The binder covers a surface of a DUF4154 domain-containing protein from Burkholderiales where several helices lie beside a short strand. Aromatic and aliphatic side chains form a nonpolar patch there, bordered by glutamates and arginines. The binder is a nanobody (VHH), and residues are numbered sequentially along each chain rather than by an antibody scheme. All structures and changes in binding described here are predictions, and none has been measured.

Target sequence: MDPVTPARRRPLLAFALGLLTAGMSHAQTDDAGGEVRIKAEFLYKFTAYVDWPDGALGAIDAPFVIGVQGSEAMLGELSQTLQGRTVQARPVQVRRVRAADADPAVHLLFLAQGETASARRGLLLVSEGASGEASPRAGAIQFLVVGGRVRFDVLLDGAERAGLRMSSRLLSVAHKVHAAAR

Starting nanobody: QVQLVESGGGLVQAGGSLRLSCAASERDDFIDAMGWFRQAPGKEREFVAAITLLRGNTDYADSVKGRFTISRDNNKNTISLQMNSLKPEDTAVYYCAAAEGGLYYSLREGYDHWGQGTQVTVSS

The two are predicted to dock like this:
């Protein structure tokens, strides 16, 4: 069942002159879902190329938990991306995280644009940002769009603060790697 | 670095079939998509077909729809292109390509790695 029918909107074009800056959104939410889908696939891939510190994942059969803050679309895409898959040889759970939750019980937290969260040992923070911007509050991995492609930067200071080790393979495919302070 | 190795090219009569294969030299879970491009003498390189490796979504150039089928092999960064009902116009060097970035707008652009190409010649 493919409900991907474009919304049939009644155009009120006679009145709407300065109301929408509609061109920048492309007016196609299902195409924006394509960018979110690709990011969800990257989140899944990251989990295989980052090492969590001892004890951070809990008991051997405990689930790996991916939190999503600020994007209902990402919640949906991750659920589809992760269907039938494991992470770190564990069951995987996806849960909504609200900004008021200061210490969410998650191992990876995706922060939609504009969201922030506190660093914590054993927490992989993955944020969105503009190309070329790096911030200590961006966590350890930051998504960006370059030339119509989803890419990511790695922030080694953020990885170190979280006690996470980034594989050389992950670093080799990153758009940029921001070195840690010596 | 990913190295791409094509195989399966050759000479075939019009109406015939060929199967091209392309394998990455090493496993790379960050390869997001792989595809085939072709270049005939005196022409610009053109898109033929592509597939995403995680979900298997495909795209085809209009000139090959219904005749060519792209597929991926399980457990490997390997793709194949089954080319049926070949025409003289399909004569070209066929290049395998791979993208390590997330191609979200189009599967026809943004490829980072390229094979050396394999010749396909379709005689009348």
């Amino acid at each position: 069942m493919d409900p991907v029918t474009p919304a049939r909107r009644r155009p009120l074009l006679a009145f709407a002159l300065g109301l929408l800056t509609a061109g920048m959104s492309h007016a196609q939410t299902d195409d924006a879902g394509g960018e979110v889908r690709i990011k969800a696939e990257f989140l899944y891939k990251f989990t295989a190329y980052v090492d969590w510190p001892d004890g951070a994942l809990g008991a051997i059969d405990a689930p790996f938990v991916i939190g999503v803050q600020g994007s209902e679309a990402m919640l949906g895409e991750l659920s589809q991306t992760l269907q039938g898959r494991t992470v770190q040889a564990r069951p995987v759970q996806v849960r909504r995280v609200r900004a008021a939750d200061a210490d969410p019980a998650v191992h990876l937290l995706f922060l939609a644009q504009g969201e922030t969260a506190s660093a914590r040992r054993g927490l992989l923070l993955v944020s969105e940002g503009a190309s070329g911007e790096a911030s200590p509050r961006a966590g350890a991995i930051q998504f960006l769009v370059v030339g119509g492609r989803v890419r990511f930067d790695v922030l080694l200071d953020g990885a170190e603060r979280a006690g996470l080790r980034m594989s050389s393979r992950l670093l080799s495919v990153a758009h940029k790697v921001h070195a840690a302070a010596r | 670095q990913v190295q791409l190795v094509e195989s399966g090219g050759g000479l075939v009569q019009a109406g015939g079939s060929l199967r091209l294969s392309c394998a990455a030299s090493e496993r790379d879970d960050f390869i997001d998509a792989m595809g085939w491009f072709r270049q005939a003498p005196g022409k610009e390189r053109e898109f033929v077909a592509a597939i995403t490796l995680l979900r298997g979504n495909t795209d085809y150039a209009d000139s090959v729809k219904g005749r060519f089928t792209i597929s991926r092999d399980n457990n490997k960064n390997t793709i194949s292109l089954q080319m049926n009902s070949l025409k003289p116009e399909d004569t070209a060097v066929y290049y395998c390509a791979a993208a390590e970035g997330g191609l979200y707008y189009s599967l026809r652009e943004g490829y980072d790695h390229w094979g050396q190409g394999t010749q396909v010649t379709v005689s009348s």

In the starting design, Phe30 of CDR1 lies among target residues that include Phe42, Phe46, Tyr49, Leu170 and Val173. Leu54 and Arg55 of CDR2 meet the area around target Glu41, while CDR3 runs along the target strand at Arg149 and Val150. Each candidate is made from the best design so far and compared with it.

## Candidate 1: Arg55His/Tyr104Trp

Arg55His/Tyr104Trp, in CDR2 and CDR3, is predicted to be harmful and is not kept. Arg55 forms salt bridges with target Glu41 and Glu77, which a shorter, mostly neutral histidine would probably lose. Tyr104 rests against target Glu35, Ile38, Val145 and the start of the strand. The candidate cannot be placed reliably on the target, and neither substitution can be singled out.

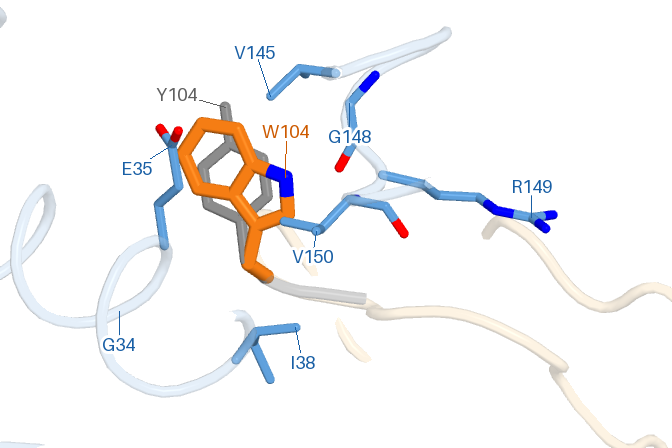
Tyr104Trp is overlaid on the earlier pose, with the old side chain gray, the new one orange, and target residues including Glu35, Ile38 and Val150 blue. These views use one predicted model apiece and draw its polar contacts as dashes; the text goes by what most predictions agree on, which may be fewer bonds.

## Candidate 2: Leu54Phe

Leu54Phe in CDR2 gives a predicted gain and is carried forward. Leucine touches target Glu41 and Arg85; phenylalanine keeps these contacts and also reaches Tyr44 and Thr81. The broader ring appears to fill the space between these side chains better, although binder Phe30 loses contact with target Arg169.

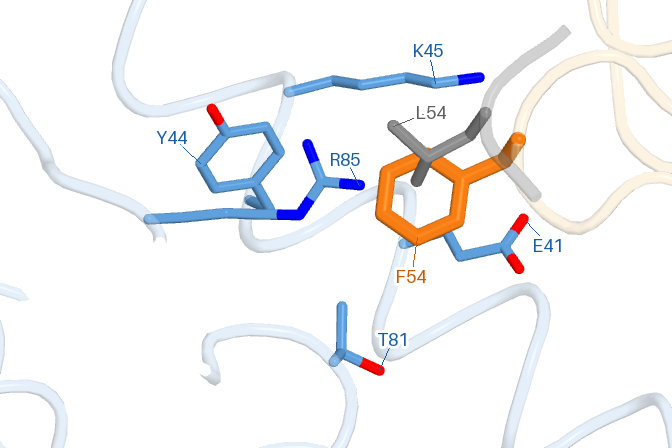
Leu54Phe is shown with target Glu41, Tyr44, Thr81 and Arg85.

## Candidate 3: Asp29Gln

Asp29Gln in CDR1 is computed to be strongly unfavorable and is dropped. Asp29 lies against target Tyr49, and its backbone hydrogen-bonds to target Lys45. No dependable structure emerges with glutamine. A short acidic side chain may suit this turn beside a lysine better than a longer, neutral one.

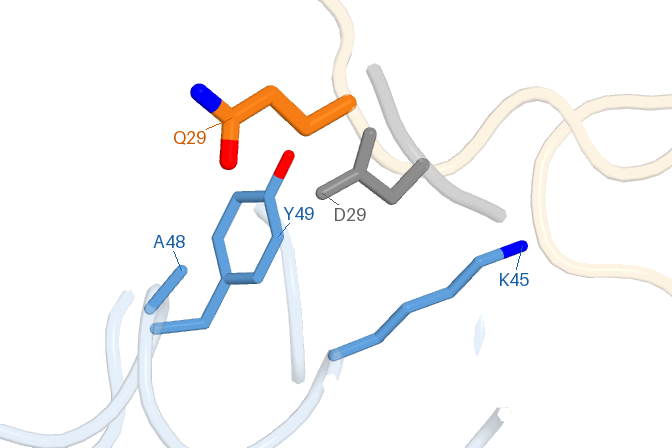
Asp29Gln is shown beside target Lys45, Ala48 and Tyr49.

## Candidate 4: Gly110Asp

Gly110Asp in CDR3 brings a large predicted loss, so glycine stays. The Gly110 backbone hydrogen-bonds to target Arg149. An aspartate might be expected to pair with that arginine, but the modelled complex is too uncertain to show what it does. Loop strain or repulsion from nearby binder Asp112 are possible causes.

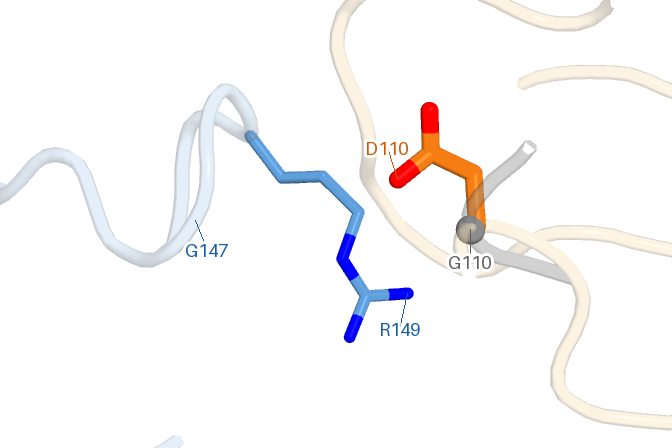
Gly110Asp is overlaid on the earlier pose near target Gly147 and Arg149.

## Candidate 5: Asp112Val

Asp112Val in CDR3 is predicted to be very harmful and is rejected. Asp112 forms a salt bridge with target Arg149, which valine cannot make. Loss of this charge pair is a likely explanation, though the candidate has no reliable pose to confirm it.

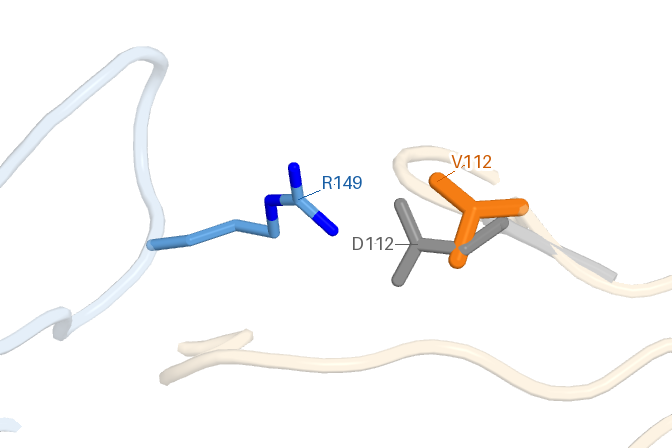
Asp112Val is superimposed on the earlier pose beside target Arg149.

## Candidate 6: Asp29Asn/Arg55Pro

A large predicted loss follows Asp29Asn/Arg55Pro, and the pair is discarded. Asparagine removes a CDR1 charge near target Lys45 and Tyr49. Proline constrains the CDR2 backbone and cannot reproduce the bonds from Arg55 to target Glu41, Glu77 and Thr81. The new arrangement is uncertain, and either substitution could be responsible.

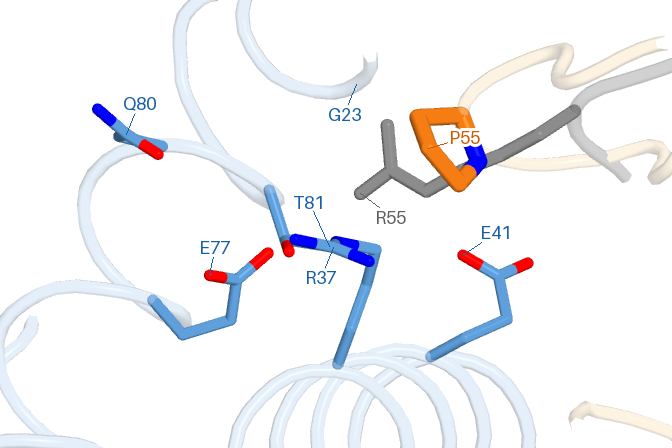
Arg55Pro is shown with target Arg37, Glu41, Glu77 and Thr81.

## Candidate 7: Asp28Ser/Asp29Ser

The CDR1 pair Asp28Ser/Asp29Ser is computed to be unfavorable and is not adopted. Asp28 only grazes target Arg169 in the best design so far, and Ser28 makes no lasting contact. Ser29 still rests on target Tyr49 but lacks the backbone hydrogen bond to Lys45. The cost may come from that bond or from removing negative charge near basic target residues.

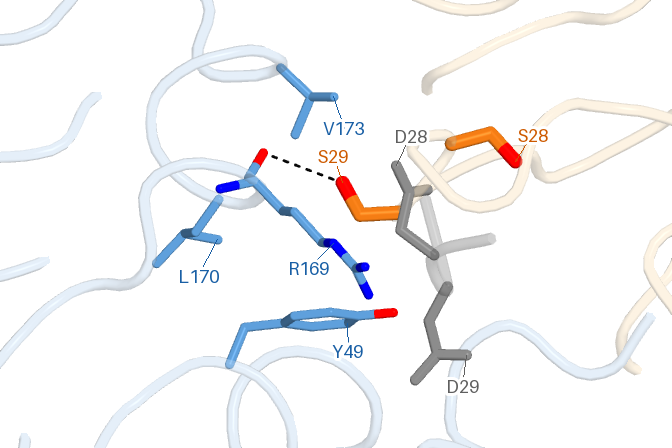
Asp28Ser/Asp29Ser is shown near target Tyr49, Arg169, Leu170 and Val173, with the old binder overlaid on the new pose.

## Candidate 8: Phe54Leu/Tyr104Asn

Phe54Leu/Tyr104Asn produces a predicted loss and is set aside. Returning to leucine gives up target Tyr44 and Thr81. Tyr104 hydrogen-bonds to target Glu35 and lies against Val145 and the strand, whereas the smaller asparagine only brushes this area. The binder shifts, and its Phe30 leaves target Phe152. Candidate 2 suggests that the reversal at position 54 explains at least part of the loss.

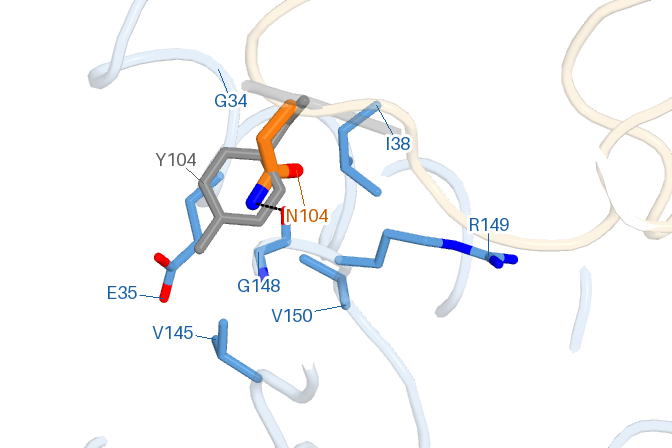
Tyr104Asn is shown among target Glu35, Ile38, Val145 and Val150.

## Candidate 9: Arg55Glu

Arg55Glu in CDR2 is predicted to be harmful, and arginine is retained. Arg55 sits close to the like charge of target Arg37, but it also pairs with Glu41 and Glu77 and hydrogen-bonds to Thr81. Glutamate keeps only a faint contact with Arg37. The pose moves, and binder Phe54 loses target Tyr44 and Thr81. The target's acidic partners thus seem to matter more here than its neighboring arginine.

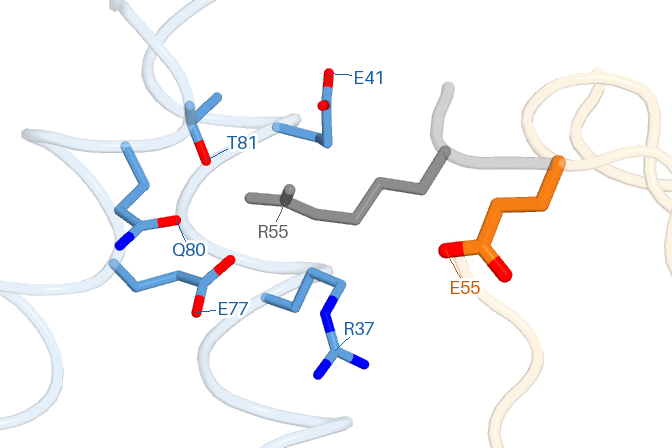
Arg55Glu is shown with target Arg37, Glu41, Glu77 and Thr81.

## Candidate 10: Ser106Pro/Gly110Thr

Ser106Pro/Gly110Thr in CDR3 is computed to be favorable and becomes the best design so far. Position 106 has no persistent target contact before or after, and Thr110 trades the backbone hydrogen bond to target Arg149 for a glancing touch.

The larger changes lie elsewhere as the pose shifts. Binder Gly101 replaces Gly102 in backbone pairing with target Val150, and binder Glu100 gains a backbone hydrogen bond to target Arg151. Binder Leu103 reaches target Glu35, while binder Tyr104 leaves Glu35 and Gly148. The less flexible residues may favor this new alignment along the strand, but their contributions cannot be separated.

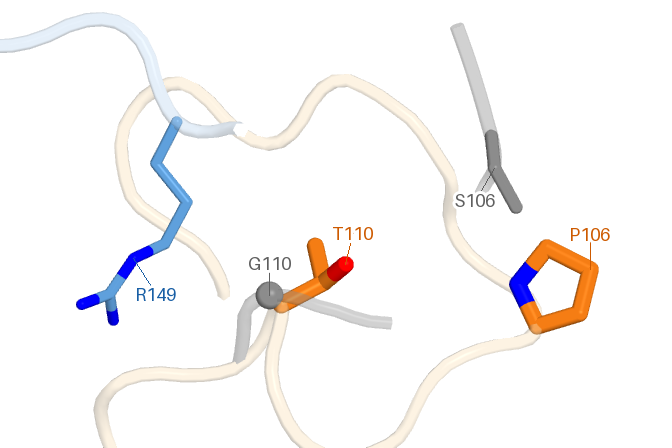
Ser106Pro/Gly110Thr is shown with target Arg149, the old binder being overlaid on the new pose.

## Candidate 11: Phe54Glu/Glu100Gln

Phe54Glu/Glu100Gln is predicted to be harmless but no improvement, and is not carried forward. Glu54 gives up the ring's contacts with target Tyr44 and Thr81 and sits near the like charge of Glu41, yet gains a salt bridge with Arg85. Gln100 preserves the backbone bond to target Arg151. The binder shifts, and its Arg55 no longer pairs with target Glu41. The new salt bridge may offset these losses, though Gln100 could also contribute.

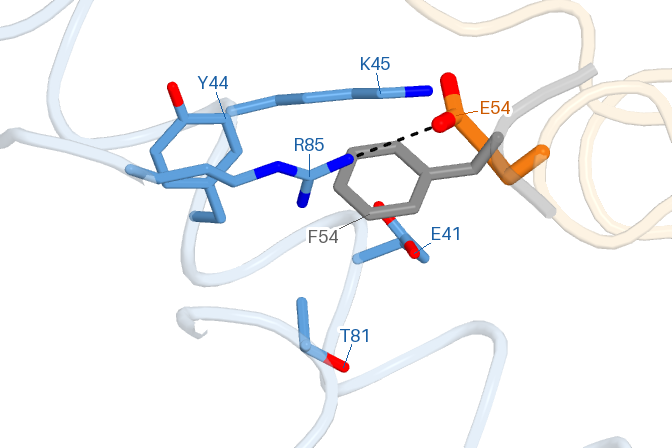
Phe54Glu is shown with target Glu41, Tyr44, Thr81 and Arg85.

## Candidate 12: Phe54Thr/Tyr104Lys

Phe54Thr/Tyr104Lys leads to a large predicted loss and is discarded. Of the ring's target partners, threonine retains only Glu41. Lys104 forms a salt bridge with target Glu35, where Tyr104 now has no stable contact. The shifted pose adds further salt bridges, from binder Asp28 and Asp32 to target Arg169 and Lys45 respectively, and moves the backbone bond of binder Glu100 from target Arg151 to Arg149. Binder Phe30 meanwhile loses target Phe46 and Phe152. The added charge pairs apparently fail to replace the lost nonpolar packing.

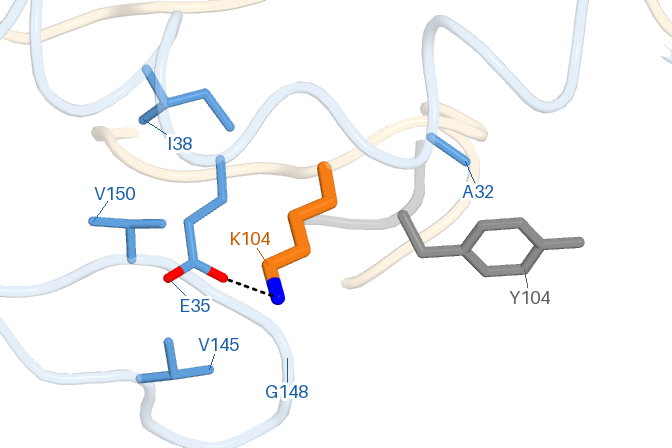
Tyr104Lys is shown near target Glu35, Ile38 and Val145, with the old binder overlaid on the new pose.

## Candidate 13: Asp32Asn/Leu103Phe

Asp32Asn/Leu103Phe is predicted to be helpful, and both substitutions are kept. In CDR1, Asn32 settles against target Ile38, which aspartate hardly reaches. In CDR3, Phe103 keeps leucine's packing with target Glu35, Gly148 and Val150 and adds Gly34 and Ile38, though the backbone bond to Gly148 is lost. Binder Phe54 also gains target Lys45, and binder Tyr104 meets target Asp31. Fuller coverage of Ile38 and less negative charge beside an acidic helix may both help; neither substitution is tested alone.

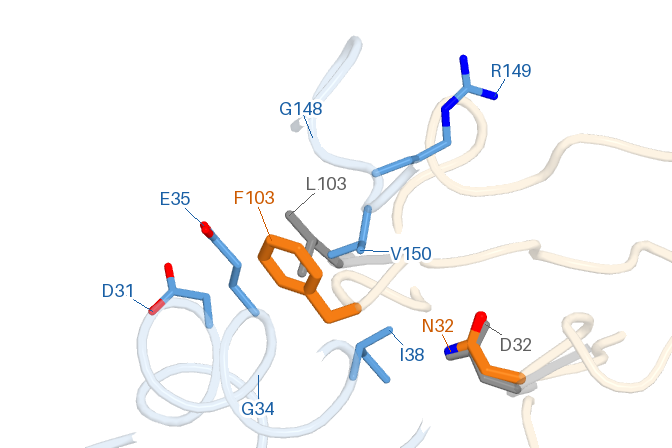
Asp32Asn/Leu103Phe is shown with target Gly34, Glu35, Ile38, Gly148 and Val150.

## Candidate 14: Asn32Trp

Asn32Trp in CDR1 is computed to be highly unfavorable, so asparagine remains. Asn32 fits against target Ile38, and the much larger indole probably lacks room there. This remains an inference, since no trustworthy placement is found for the candidate.

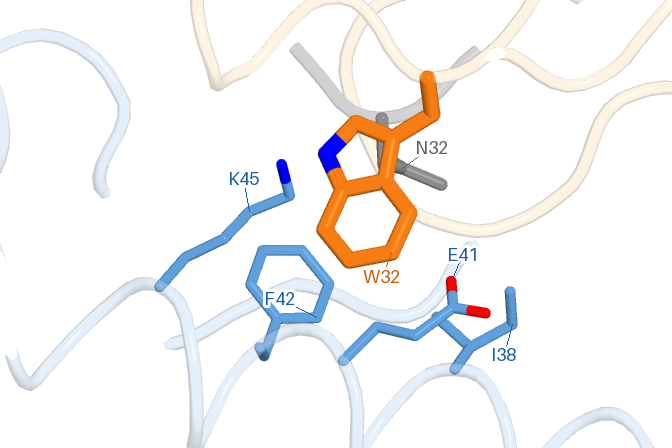
Asn32Trp is shown beside target Ile38, Glu41, Phe42 and Lys45.

## Candidate 15: Glu100Phe

Glu100Phe in CDR3 yields a predicted gain and joins the best design so far. Glutamate contributes only a backbone hydrogen bond to target Arg151. Phenylalanine keeps it and lays its ring against target Phe42, Arg151, Phe152 and Val173. This extends coverage of the nonpolar patch occupied by binder Phe30, which probably outweighs the lost packing between binder Asp112 and target Arg149.

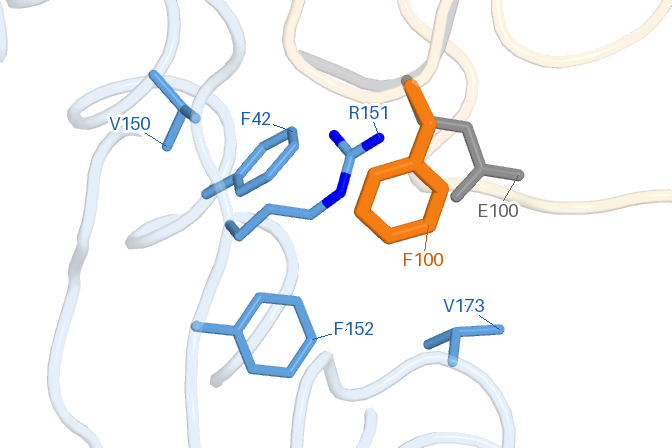
Glu100Phe is shown among target Phe42, Arg151, Phe152 and Val173.

## Candidate 16: Asp112Val

Asp112Val, now in the remodelled CDR3, again gives a large predicted loss and is rejected. Asp112 here forms salt bridges with target Arg149 and Arg151, whereas valine merely rests against Arg149. Binder Phe100 also loses its backbone bond to Arg151, and a new salt bridge from binder Asp28 to target Arg169 does not compensate. Together with candidate 5, this points to a need for negative charge beside the basic strand.

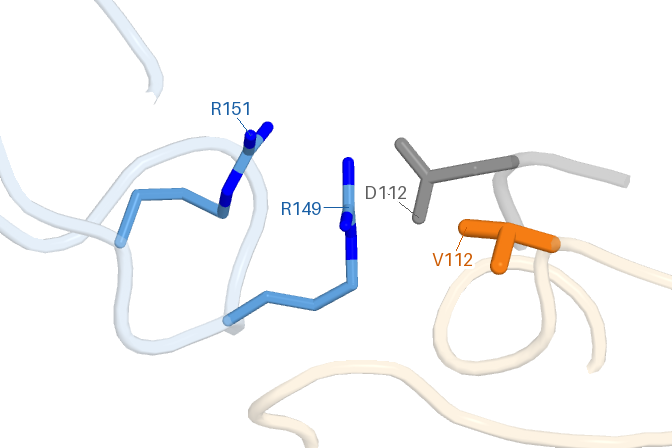
Asp112Val is shown with target Arg149 and Arg151.

## Candidate 17: Phe54Lys

Phe54Lys in CDR2 is predicted to be very harmful and is not kept. Lysine still touches target Glu41 and Arg85 but loses Tyr44, Lys45 and Thr81, and it puts a positive charge beside Arg85. In CDR1, Asp29 loses its packing with target Tyr49, and Phe30 leaves target Phe46 and Phe152. New bonds from binder Asp28 to target Arg169 and from binder Phe103 to target Gly148 do not make up the difference. Since glutamate is tolerated here in candidate 11, repulsion probably adds to the cost of losing the ring.

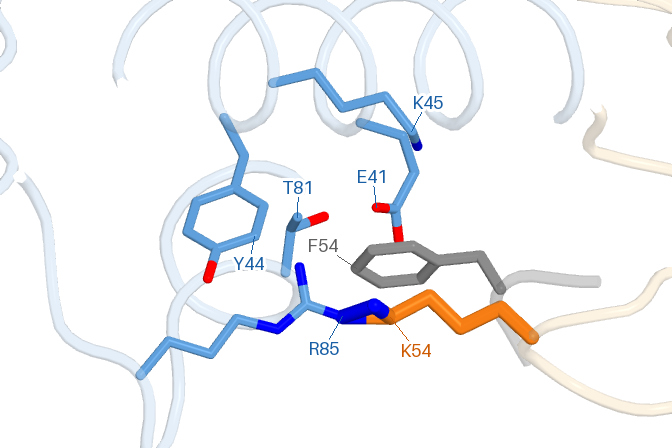
Phe54Lys is shown with target Glu41, Tyr44, Lys45, Thr81 and Arg85.

## The resulting design and the target's preferences

The best design overall is candidate 15, which carries Asp32Asn/Leu54Phe/Glu100Phe/Leu103Phe/Ser106Pro/Gly110Thr. It shows a large predicted gain over the starting nanobody, and its interface is modelled with confidence.

Final nanobody: QVQLVESGGGLVQAGGSLRLSCAASERDDFINAMGWFRQAPGKEREFVAAITLFRGNTDYADSVKGRFTISRDNNKNTISLQMNSLKPEDTAVYYCAAAFGGFYYPLRETYDHWGQGTQVTVSS

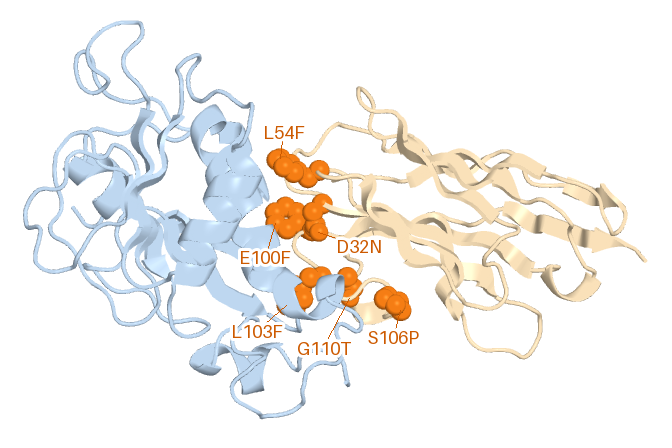
The whole final complex is shown with the target pale blue, the binder pale orange and the side chains that differ from the start as orange spheres.

The predictions favor aromatic packing flanked by matched charges. Binder Phe30, which is never varied, shares the patch around target Phe42, Phe152 and Val173 with binder Phe100. Binder Phe54 suits the site between target Tyr44, Thr81 and Arg85. Phe103 and a compact, neutral Asn32 are favored as a pair beside the target helix bearing Glu35 and Ile38.

At the edges, the predictions favor binder Arg55 facing target Glu41 and Glu77, binder Asp112 facing target Arg149 and Arg151, and binder Asp29 beside target Lys45 and Tyr49. They also favor Pro106 with Thr110, a combination that accompanies backbone pairing of binder Gly101 with target Val150.

The changes predicted to be worth avoiding in the binder are lysine at 54, charge reversal at 55, loss of the aspartate at 29 or 112, a bulky ring at 32 and aspartate at 110. Extra salt bridges are not expected to rescue a design that loosens the aromatic packing at the center of the interface.